Client: The target is the CPZ-55 prophage protein from Escherichia: MLALRVVFGIARTVAERVSDLKHSPLSEQPLKRQMLRLWAEYSLGTINRLIAGKLKDGSSLHECSPDEKEFVKRLKLIRADIHSQLASVGCDLED

The starting nanobody, numbered sequentially along its chain, is: QVQLQQSGGGLVQAGGSLRLSCAASGRFFRVLNMGWFRQAPGKEREFVGGISAFPRSTTYADSVRGRFTISRDDAKATVYLQMNSLKPEDTAVYYCATNLAPFDLRREEDYLIWGQGTQVTVSS

The two are predicted to dock like this:
Amino acid sequence: MLALRVVFGIARTVAERVSDLKHSPLSEQPLKRQMLRLWAEYSLGTINRLIAGKLKDGSSLHECSPDEKEFVKRLKLIRADIHSQLASVGCDLED
Amino acid sequence: QVQLQQSGGGLVQAGGSLRLSCAASGRFFRVLNMGWFRQAPGKEREFVGGISAFPRSTTYADSVRGRFTISRDDAKATVYLQMNSLKPEDTAVYYCATNLAPFDLRREEDYLIWGQGTQVTVSS
Repeated sequence: MLALRVVFGIARTVAERVSDLKHSPLSEQPLKRQMLRLWAEYSLGTINRLIAGKLKDGSSLHECSPDEKEFVKRLKLIRADIHSQLASVGCDLED
Repeated sequence: QVQLQQSGGGLVQAGGSLRLSCAASGRFFRVLNMGWFRQAPGKEREFVGGISAFPRSTTYADSVRGRFTISRDDAKATVYLQMNSLKPEDTAVYYCATNLAPFDLRREEDYLIWGQGTQVTVSS
């Protein structure tokens, strides 16, 4: 599924960029953090739009098919992991 | 959400040059990978080349390597495809597209947002 591939790609990229930032010279870290924050803002926005699309206007999760419920659950877990990793390098993002 | 607006294209003689532009809306251009694809009549769409955001790097299909150059201008939020030494085989509709790094720049399925396409016709 294309949407899931994109989201897993985002999660992998976050892990790689967080690791790269932590192992970078201090002089490079401010720019890398700035770029990571901007990229993460866009990427989390993409994930949030995918979640919103599955829930549709006013739809509750229990009205979704089993596949849709599993999809949303996976997206939310990945989103939480992304926030945790970003926080570890000072790239706090809301919501 | 990013939107891509393409410009350039047209008719050019074999051996000539042409530059395509692809302007991105919004404030996220600096962190987006950009790719160029093309589709000739009756053929599948194929990768032409791509440029990553950070770190900056370029990759090209073998058929265009050495003839086409991709560049980006972050201030104008625009990516360019400079096409030199054009051949009739380069005739196609050209598309720009964007993905999130570090996806495979060559993989069409990883691109979420596409420009409208622009026709390039190379006369023999």

Consultant: The structures and binding outcomes here are all computer predictions, not measurements.

Client: In the binder's CDR1 loop, F28 lies against target L38, E41 and Y42. Is F28I expected to increase affinity?

Consultant: No, a large decrease is expected, so the starting design remains the reference. The variant has no reliable placement on the target. Isoleucine is hydrophobic too, but probably cannot cover this patch as a flat ring does.

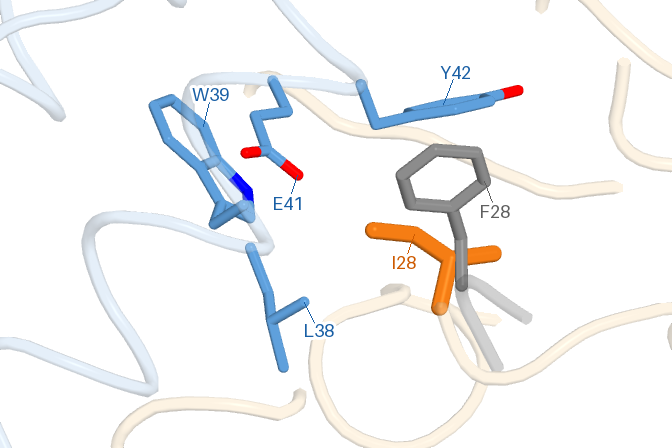
F28I, with the old side chain gray, the new one orange, and target L38, W39, E41 and Y42 blue. Here and below, any dashes link polar atoms that lie close in one sampled model; the text follows the consensus of the predictions, so the two can differ.

Client: Next door, binder R27 forms a salt bridge with target E41. In what direction, if any, would R27T move binding?

Consultant: Sharply downward, in the prediction. The binding arrangement becomes uncertain, plausibly because short, neutral threonine cannot supply that charge pair.

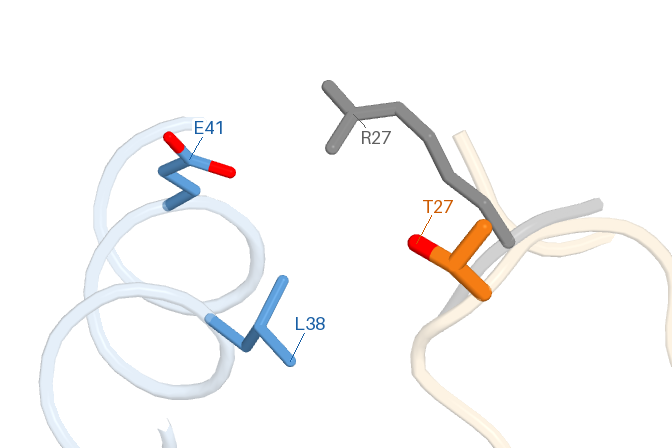
R27T beside target L38 and E41.

Client: F54 in CDR2 touches target M35 and has a backbone hydrogen bond to R17, while A101 in CDR3 has one to target W39. Which binds more tightly, F54P/A101S or the reference?

Consultant: The reference, by a wide predicted margin. No dependable complex emerges. Proline could distort CDR2, or serine could be too polar for its site, but this design cannot separate the two.

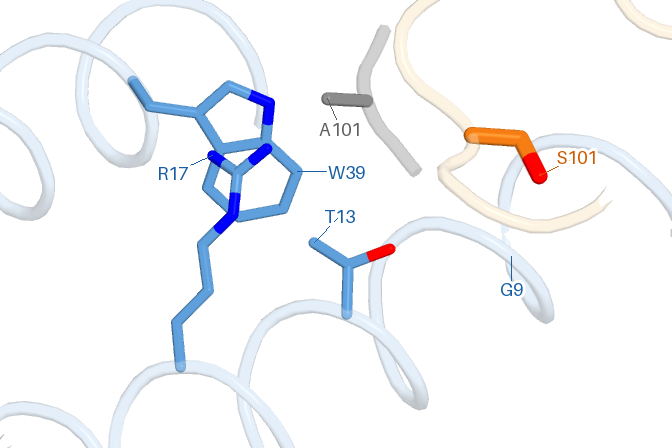
A101S among target G9, T13, R17 and W39.

Client: Take R30N/F54Q/L100I/L112G. In CDR1, R30 grazes target M35, which F54 also contacts. In CDR3, L100 meets target I10 and Y42, and L112 meets target V6. Is this predicted to be the better binder?

Consultant: No, it is predicted to be far worse, and its position is unresolved. Removing the hydrophobic side chains at 54 and 112 may contribute, though no replacement can be singled out.

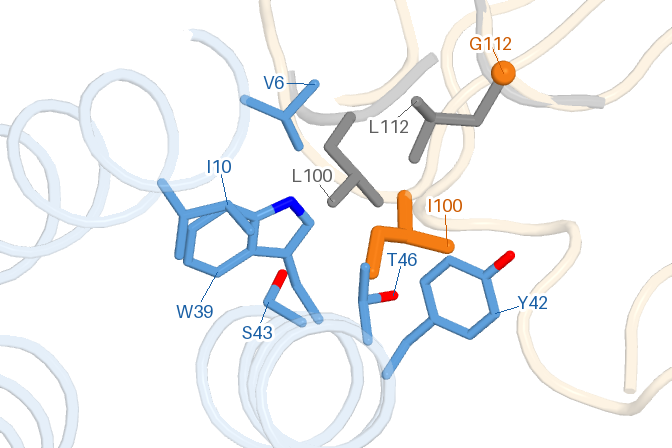
L100I and L112G overlaid on the reference pose, near target V6, I10 and Y42.

Client: In CDR3, P102 rests on target T13, and R107 lies against the likewise positive target R5. Is P102L/R107E better, worse or equivalent?

Consultant: About equivalent in the prediction, so the reference stays. L102 contacts target G9, and E107 only brushes R5. Binder V31 and F54 gain packing against target M35 and R17 respectively, but A101 loses its bond to W39. Removing the like charge creates no salt bridge, and the gains and losses may cancel.

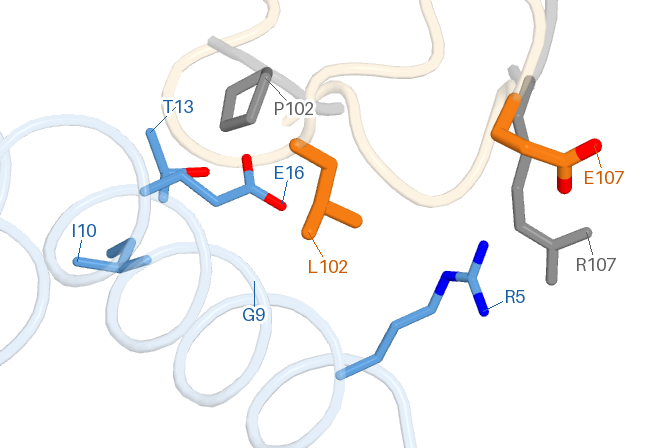
P102L and R107E with target R5, G9 and T13.

Client: Binder A101 has its backbone bond to target W39, and L112 sits against target V6. Is A101L/L112Q expected to increase affinity?

Consultant: Yes, an increase is expected, and this design becomes the reference. L101 packs against target G9 and I10, while Q112 skims target L2 and V6. Binder L100 now makes the backbone bond to W39, V31 gains target M35, and F103 loses V6. Since target G9 has no side chain, it may leave a hollow that leucine fills, although either replacement could contribute.

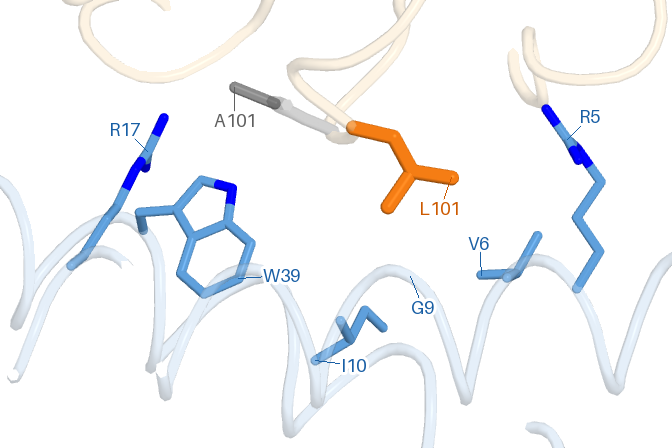
A101L with target V6, G9, I10 and W39.

Client: Binder P102 still rests on target T13. Which way, if any, would P102R move binding?

Consultant: Steeply downward, as modelled, with no settled placement. A long, positive side chain probably suits this helix poorly, since the target already carries R5, R12 and R17 along it.

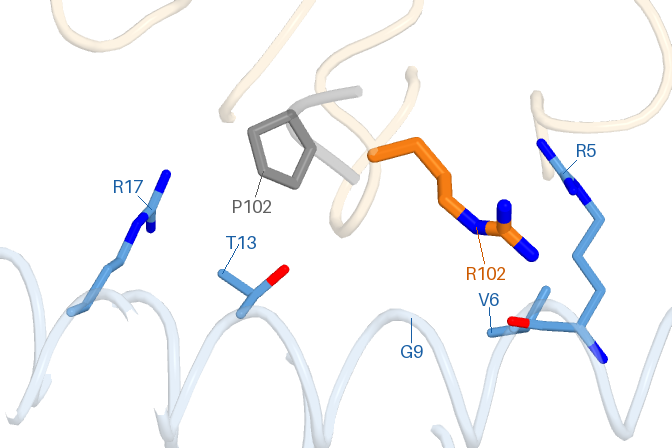
P102R overlaid on the reference pose, near target R5, G9, T13 and R17.

Client: E109 in CDR3 has only a glancing contact with target L2. Which binds more tightly, E109Y or the reference?

Consultant: The reference is predicted to bind much more tightly, and the variant cannot be placed with confidence. So faint a contact does not explain the loss. The glutamate might instead support the shape of the loop.

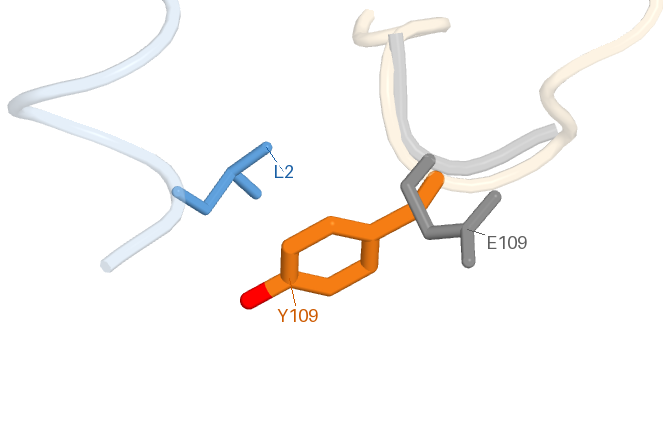
E109Y overlaid on the reference pose, beside target L2.

Client: Binder F54 now touches target K32 and M35 and bonds to R17, while F103 in CDR3 lies on target G9 and R12. Is F54P/F103P predicted to be the better binder?

Consultant: No, predicted much worse, without a clear binding mode. Proline restricts the backbone and removes its amide hydrogen, so either loop could be bent out of shape.

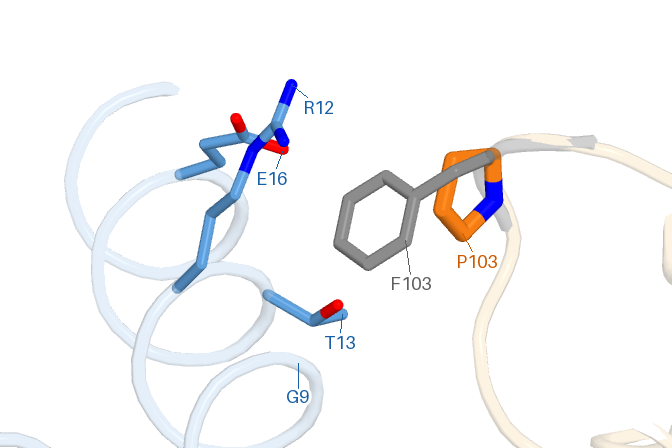
F103P overlaid on the reference pose, with target G9, R12, T13 and E16.

Client: Binder F28 still covers target L38, E41 and Y42. How does F28L rate: better, worse or equivalent?

Consultant: A far worse binder in the prediction, with no trustworthy contacts to read. Leucine fares as isoleucine does, suggesting that this site needs the ring's shape as well as its hydrophobicity.

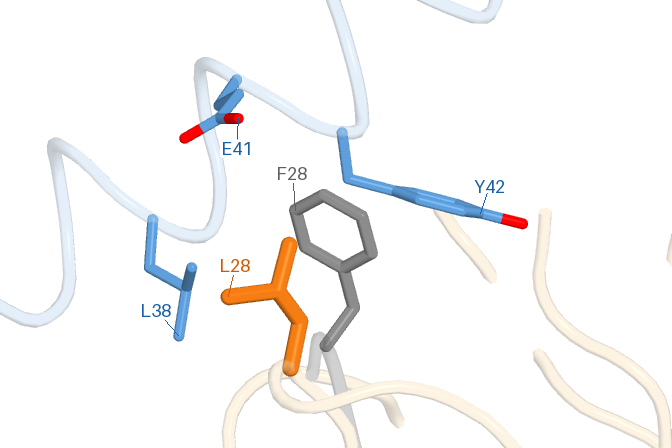
F28L overlaid on the reference pose, against target L38, E41 and Y42.

Client: Consider R30D/V31T/L100Y/R107L. Binder R30 touches target M35, and V31 touches M35, L38 and W39. Binder L100 contacts target I10, W39 and Y42, and R107 lies by target R5. Is higher affinity expected?

Consultant: No, a large drop is expected, and the complex is poorly defined. Threonine adds polarity to a hydrophobic contact and tyrosine may crowd position 100, but the individual effects are unknown.

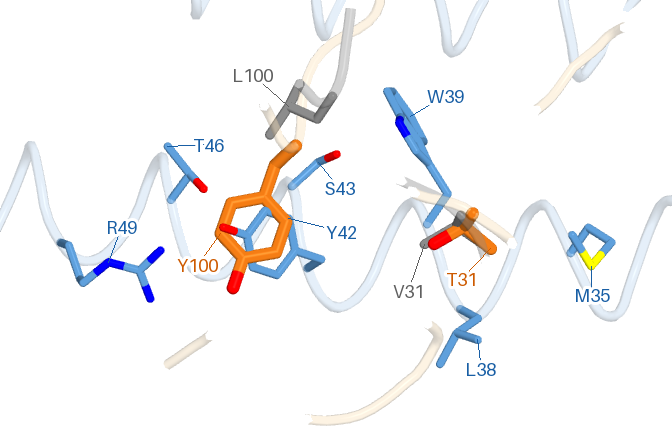
L100Y and V31T overlaid on the reference pose, near target M35, L38, W39 and Y42.

Client: F28Y adds a hydroxyl to the binder ring that meets target L38, E41 and Y42. In what direction, if any, would binding move?

Consultant: Far downward, according to the prediction. Yet Y28 keeps those contacts and adds a hydrogen bond to E41, so the contacts do not explain it. One possibility is that stripping water from the hydroxyl costs more than the bond returns.

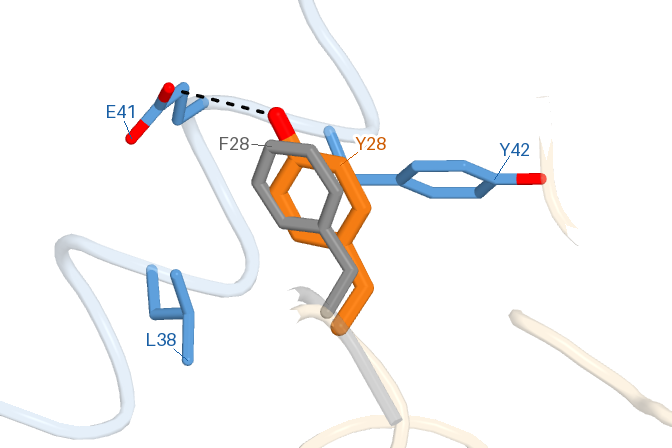
F28Y with target L38, E41 and Y42.

Client: F103G removes the binder ring lying on target G9 and R12. Does the variant or the reference bind more tightly?

Consultant: The variant is predicted to, and it becomes the reference. G103 makes no consistent contact with the target. Elsewhere, binder R30 gains target L38, and V31 loses M35. The ring is apparently dispensable, and less bulk or a freer backbone may let CDR3 settle more comfortably.

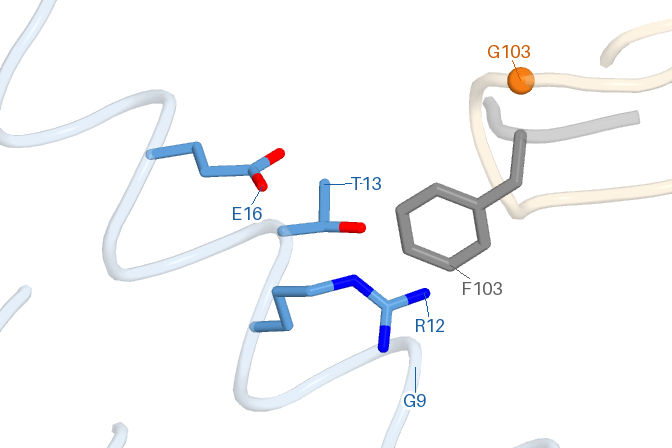
F103G with target G9, R12, T13 and E16.

Client: Binder L101 sits against target G9 and I10. Is L101G predicted to be the better binder?

Consultant: No, predicted far worse, with no secure placement. This single replacement supports the idea that leucine fills useful space against the helix. Glycine would leave it empty and might also loosen the loop too much.

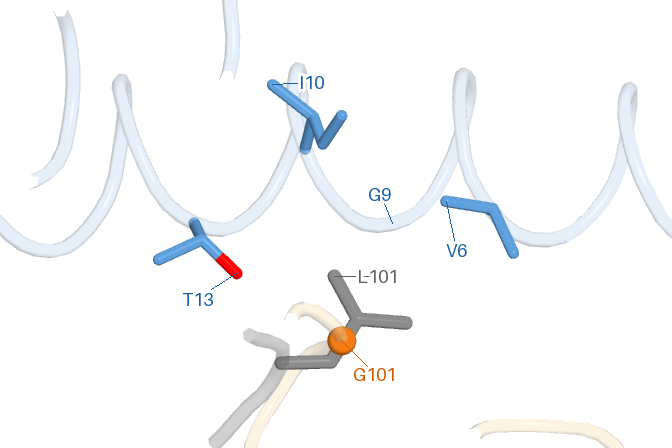
L101G overlaid on the reference pose, near target V6, G9, I10 and T13.

Client: Binder R27 pairs with target E41, and R30 leans on target L38. Is R27F/R30H better, worse or equivalent?

Consultant: Much worse, as computed, and its orientation is uncertain. Losing the salt bridge is a likely cause, consistent with R27T, though R30H may add to it.

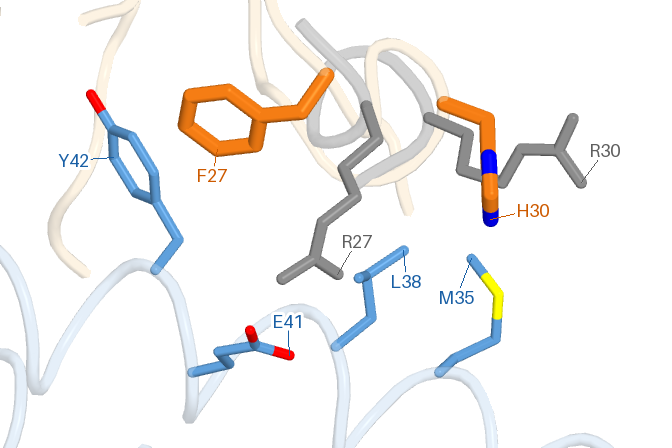
R27F and R30H overlaid on the reference pose, with target M35, L38, E41 and Y42.

Client: Binder R30 contacts target L38, and F54 contacts target L31, K32 and M35. Binder L101 covers target G9 and I10, and D110 in CDR3 forms a salt bridge with target R5. Is R30F/F54L/L101Q/D110Q expected to raise affinity?

Consultant: No, a steep fall is expected, with no convincing complex. Polar glutamine may suit the hydrophobic site at 101 poorly, but the accompanying replacements obscure the cause.

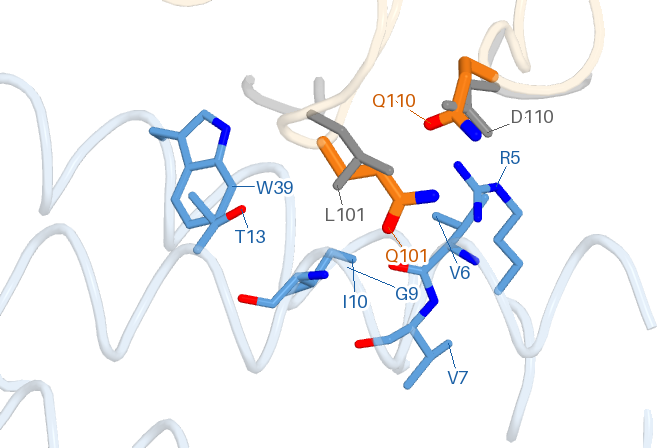
L101Q and D110Q overlaid on the reference pose, near target R5, G9 and I10.

Client: Within CDR3, L100 touches target I10 and Y42 and bonds through its backbone to W39. P102 rests on target T13, D110 pairs with target R5, and I113 grazes Y42. Which way, if any, would L100N/P102A/D110Y/I113V move binding?

Consultant: Upward, in the prediction, making this the reference. N100 keeps the W39 bond and Y42 contact, gives up I10, and adds a hydrogen bond to target S43. A102 stays on T13 and gains backbone bonds to target R12 and T13. Y110 only brushes R12, as V113 does Y42. Binder V31 regains target M35, Q112 settles against V6, and R107 no longer holds its charge near R5.

Asparagine offers a polar partner for serine, and replacing proline frees a backbone amide. These gains may outweigh the lost salt bridge, but the credit belongs to the whole set.

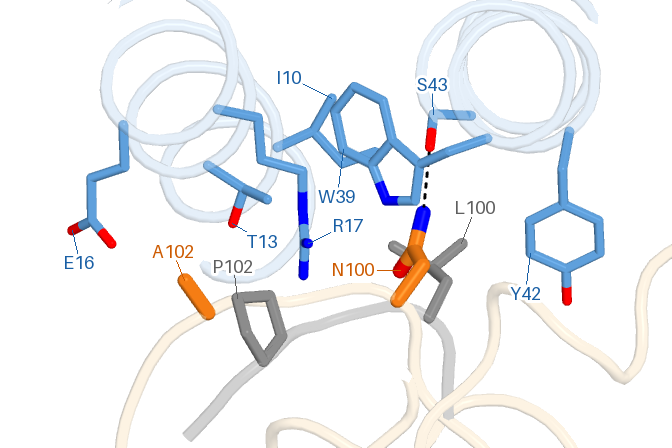
L100N and P102A with target I10, T13, W39, Y42 and S43.

Client: Binder R27 pairs with target E41, F28 covers L38, E41 and Y42, and L32 in CDR1 also meets Y42. Binder F54 contacts target R17 and M35. Which binds more tightly, R27K/F28W/L32S/F54V or the reference?

Consultant: The reference, by a large computed margin. The variant finds no well-defined position. Lysine keeps the charge, but tryptophan may be too large and serine too small and polar for the surface around Y42. None is examined alone.

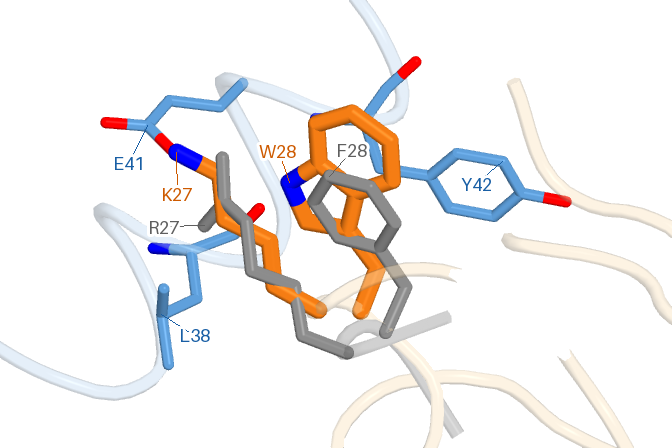
F28W and R27K with target L38, E41 and Y42.

Client: Take R27N/L32F/N100S/A102Y. Binder R27 pairs with target E41, and L32 touches target Y42. Binder N100 engages target W39, Y42 and S43, and A102 bonds to target R12 and T13. Is this predicted to be the better binder?

Consultant: No, predicted far worse, with an unreliable binding arrangement. The salt bridge is again removed, and tyrosine at 102 could crowd the target helix, though any of the replacements may contribute.

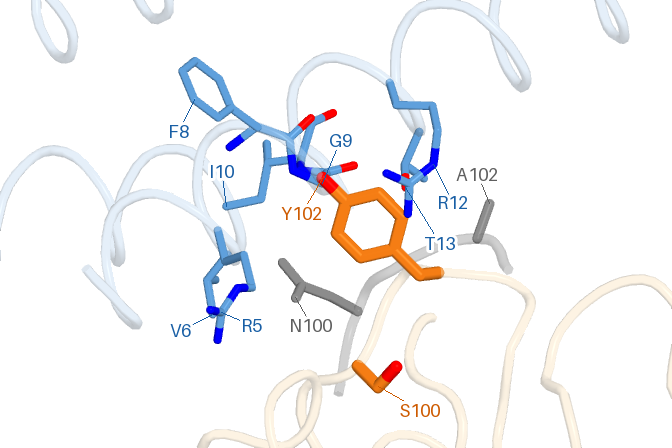
A102Y and N100S overlaid on the reference pose, near target G9, I10, R12 and T13.

Client: Which design comes out best overall?

Consultant: The one carrying L100N/A101L/P102A/F103G/D110Y/L112Q/I113V, all in CDR3. It is predicted to bind far better than the starting design, with a confidently modelled interface. Its sequence is: QVQLQQSGGGLVQAGGSLRLSCAASGRFFRVLNMGWFRQAPGKEREFVGGISAFPRSTTYADSVRGRFTISRDDAKATVYLQMNSLKPEDTAVYYCATNNLAGDLRREEYYQVWGQGTQVTVSS

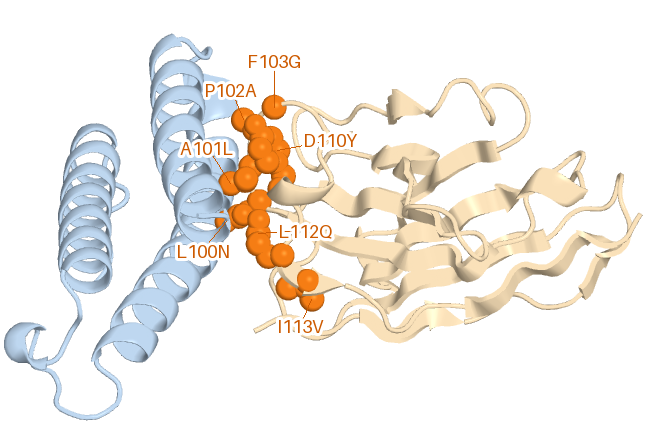
The whole final complex, with the target pale blue, the binder pale orange, and side chains that differ from the start as orange spheres.

Client: What does this target want from a binder?

Consultant: The predictions favor preserving CDR1 against target M35, L38, W39, E41 and Y42. The clearest preferences are arginine at binder position 27, for the salt bridge, and phenylalanine at 28, where isoleucine, leucine and even tyrosine each fare badly. Binder V2, V31, L32 and F54 add hydrophobic contacts around this patch, although no design isolates their contributions.

In CDR3, they favor a hydrophobic leucine at 101 against target G9 and I10, and glycine over phenylalanine at 103. Asparagine at 100, bonding to target W39 and S43, and a small alanine at 102, bonding to target R12 and T13, are favored as part of a group. That group also manages without the salt bridge to target R5.

They disfavor stripping the side chain from binder position 101, placing arginine at 102 beside the arginine-rich target helix, and exchanging binder E109 for tyrosine, despite its slight contact with the target.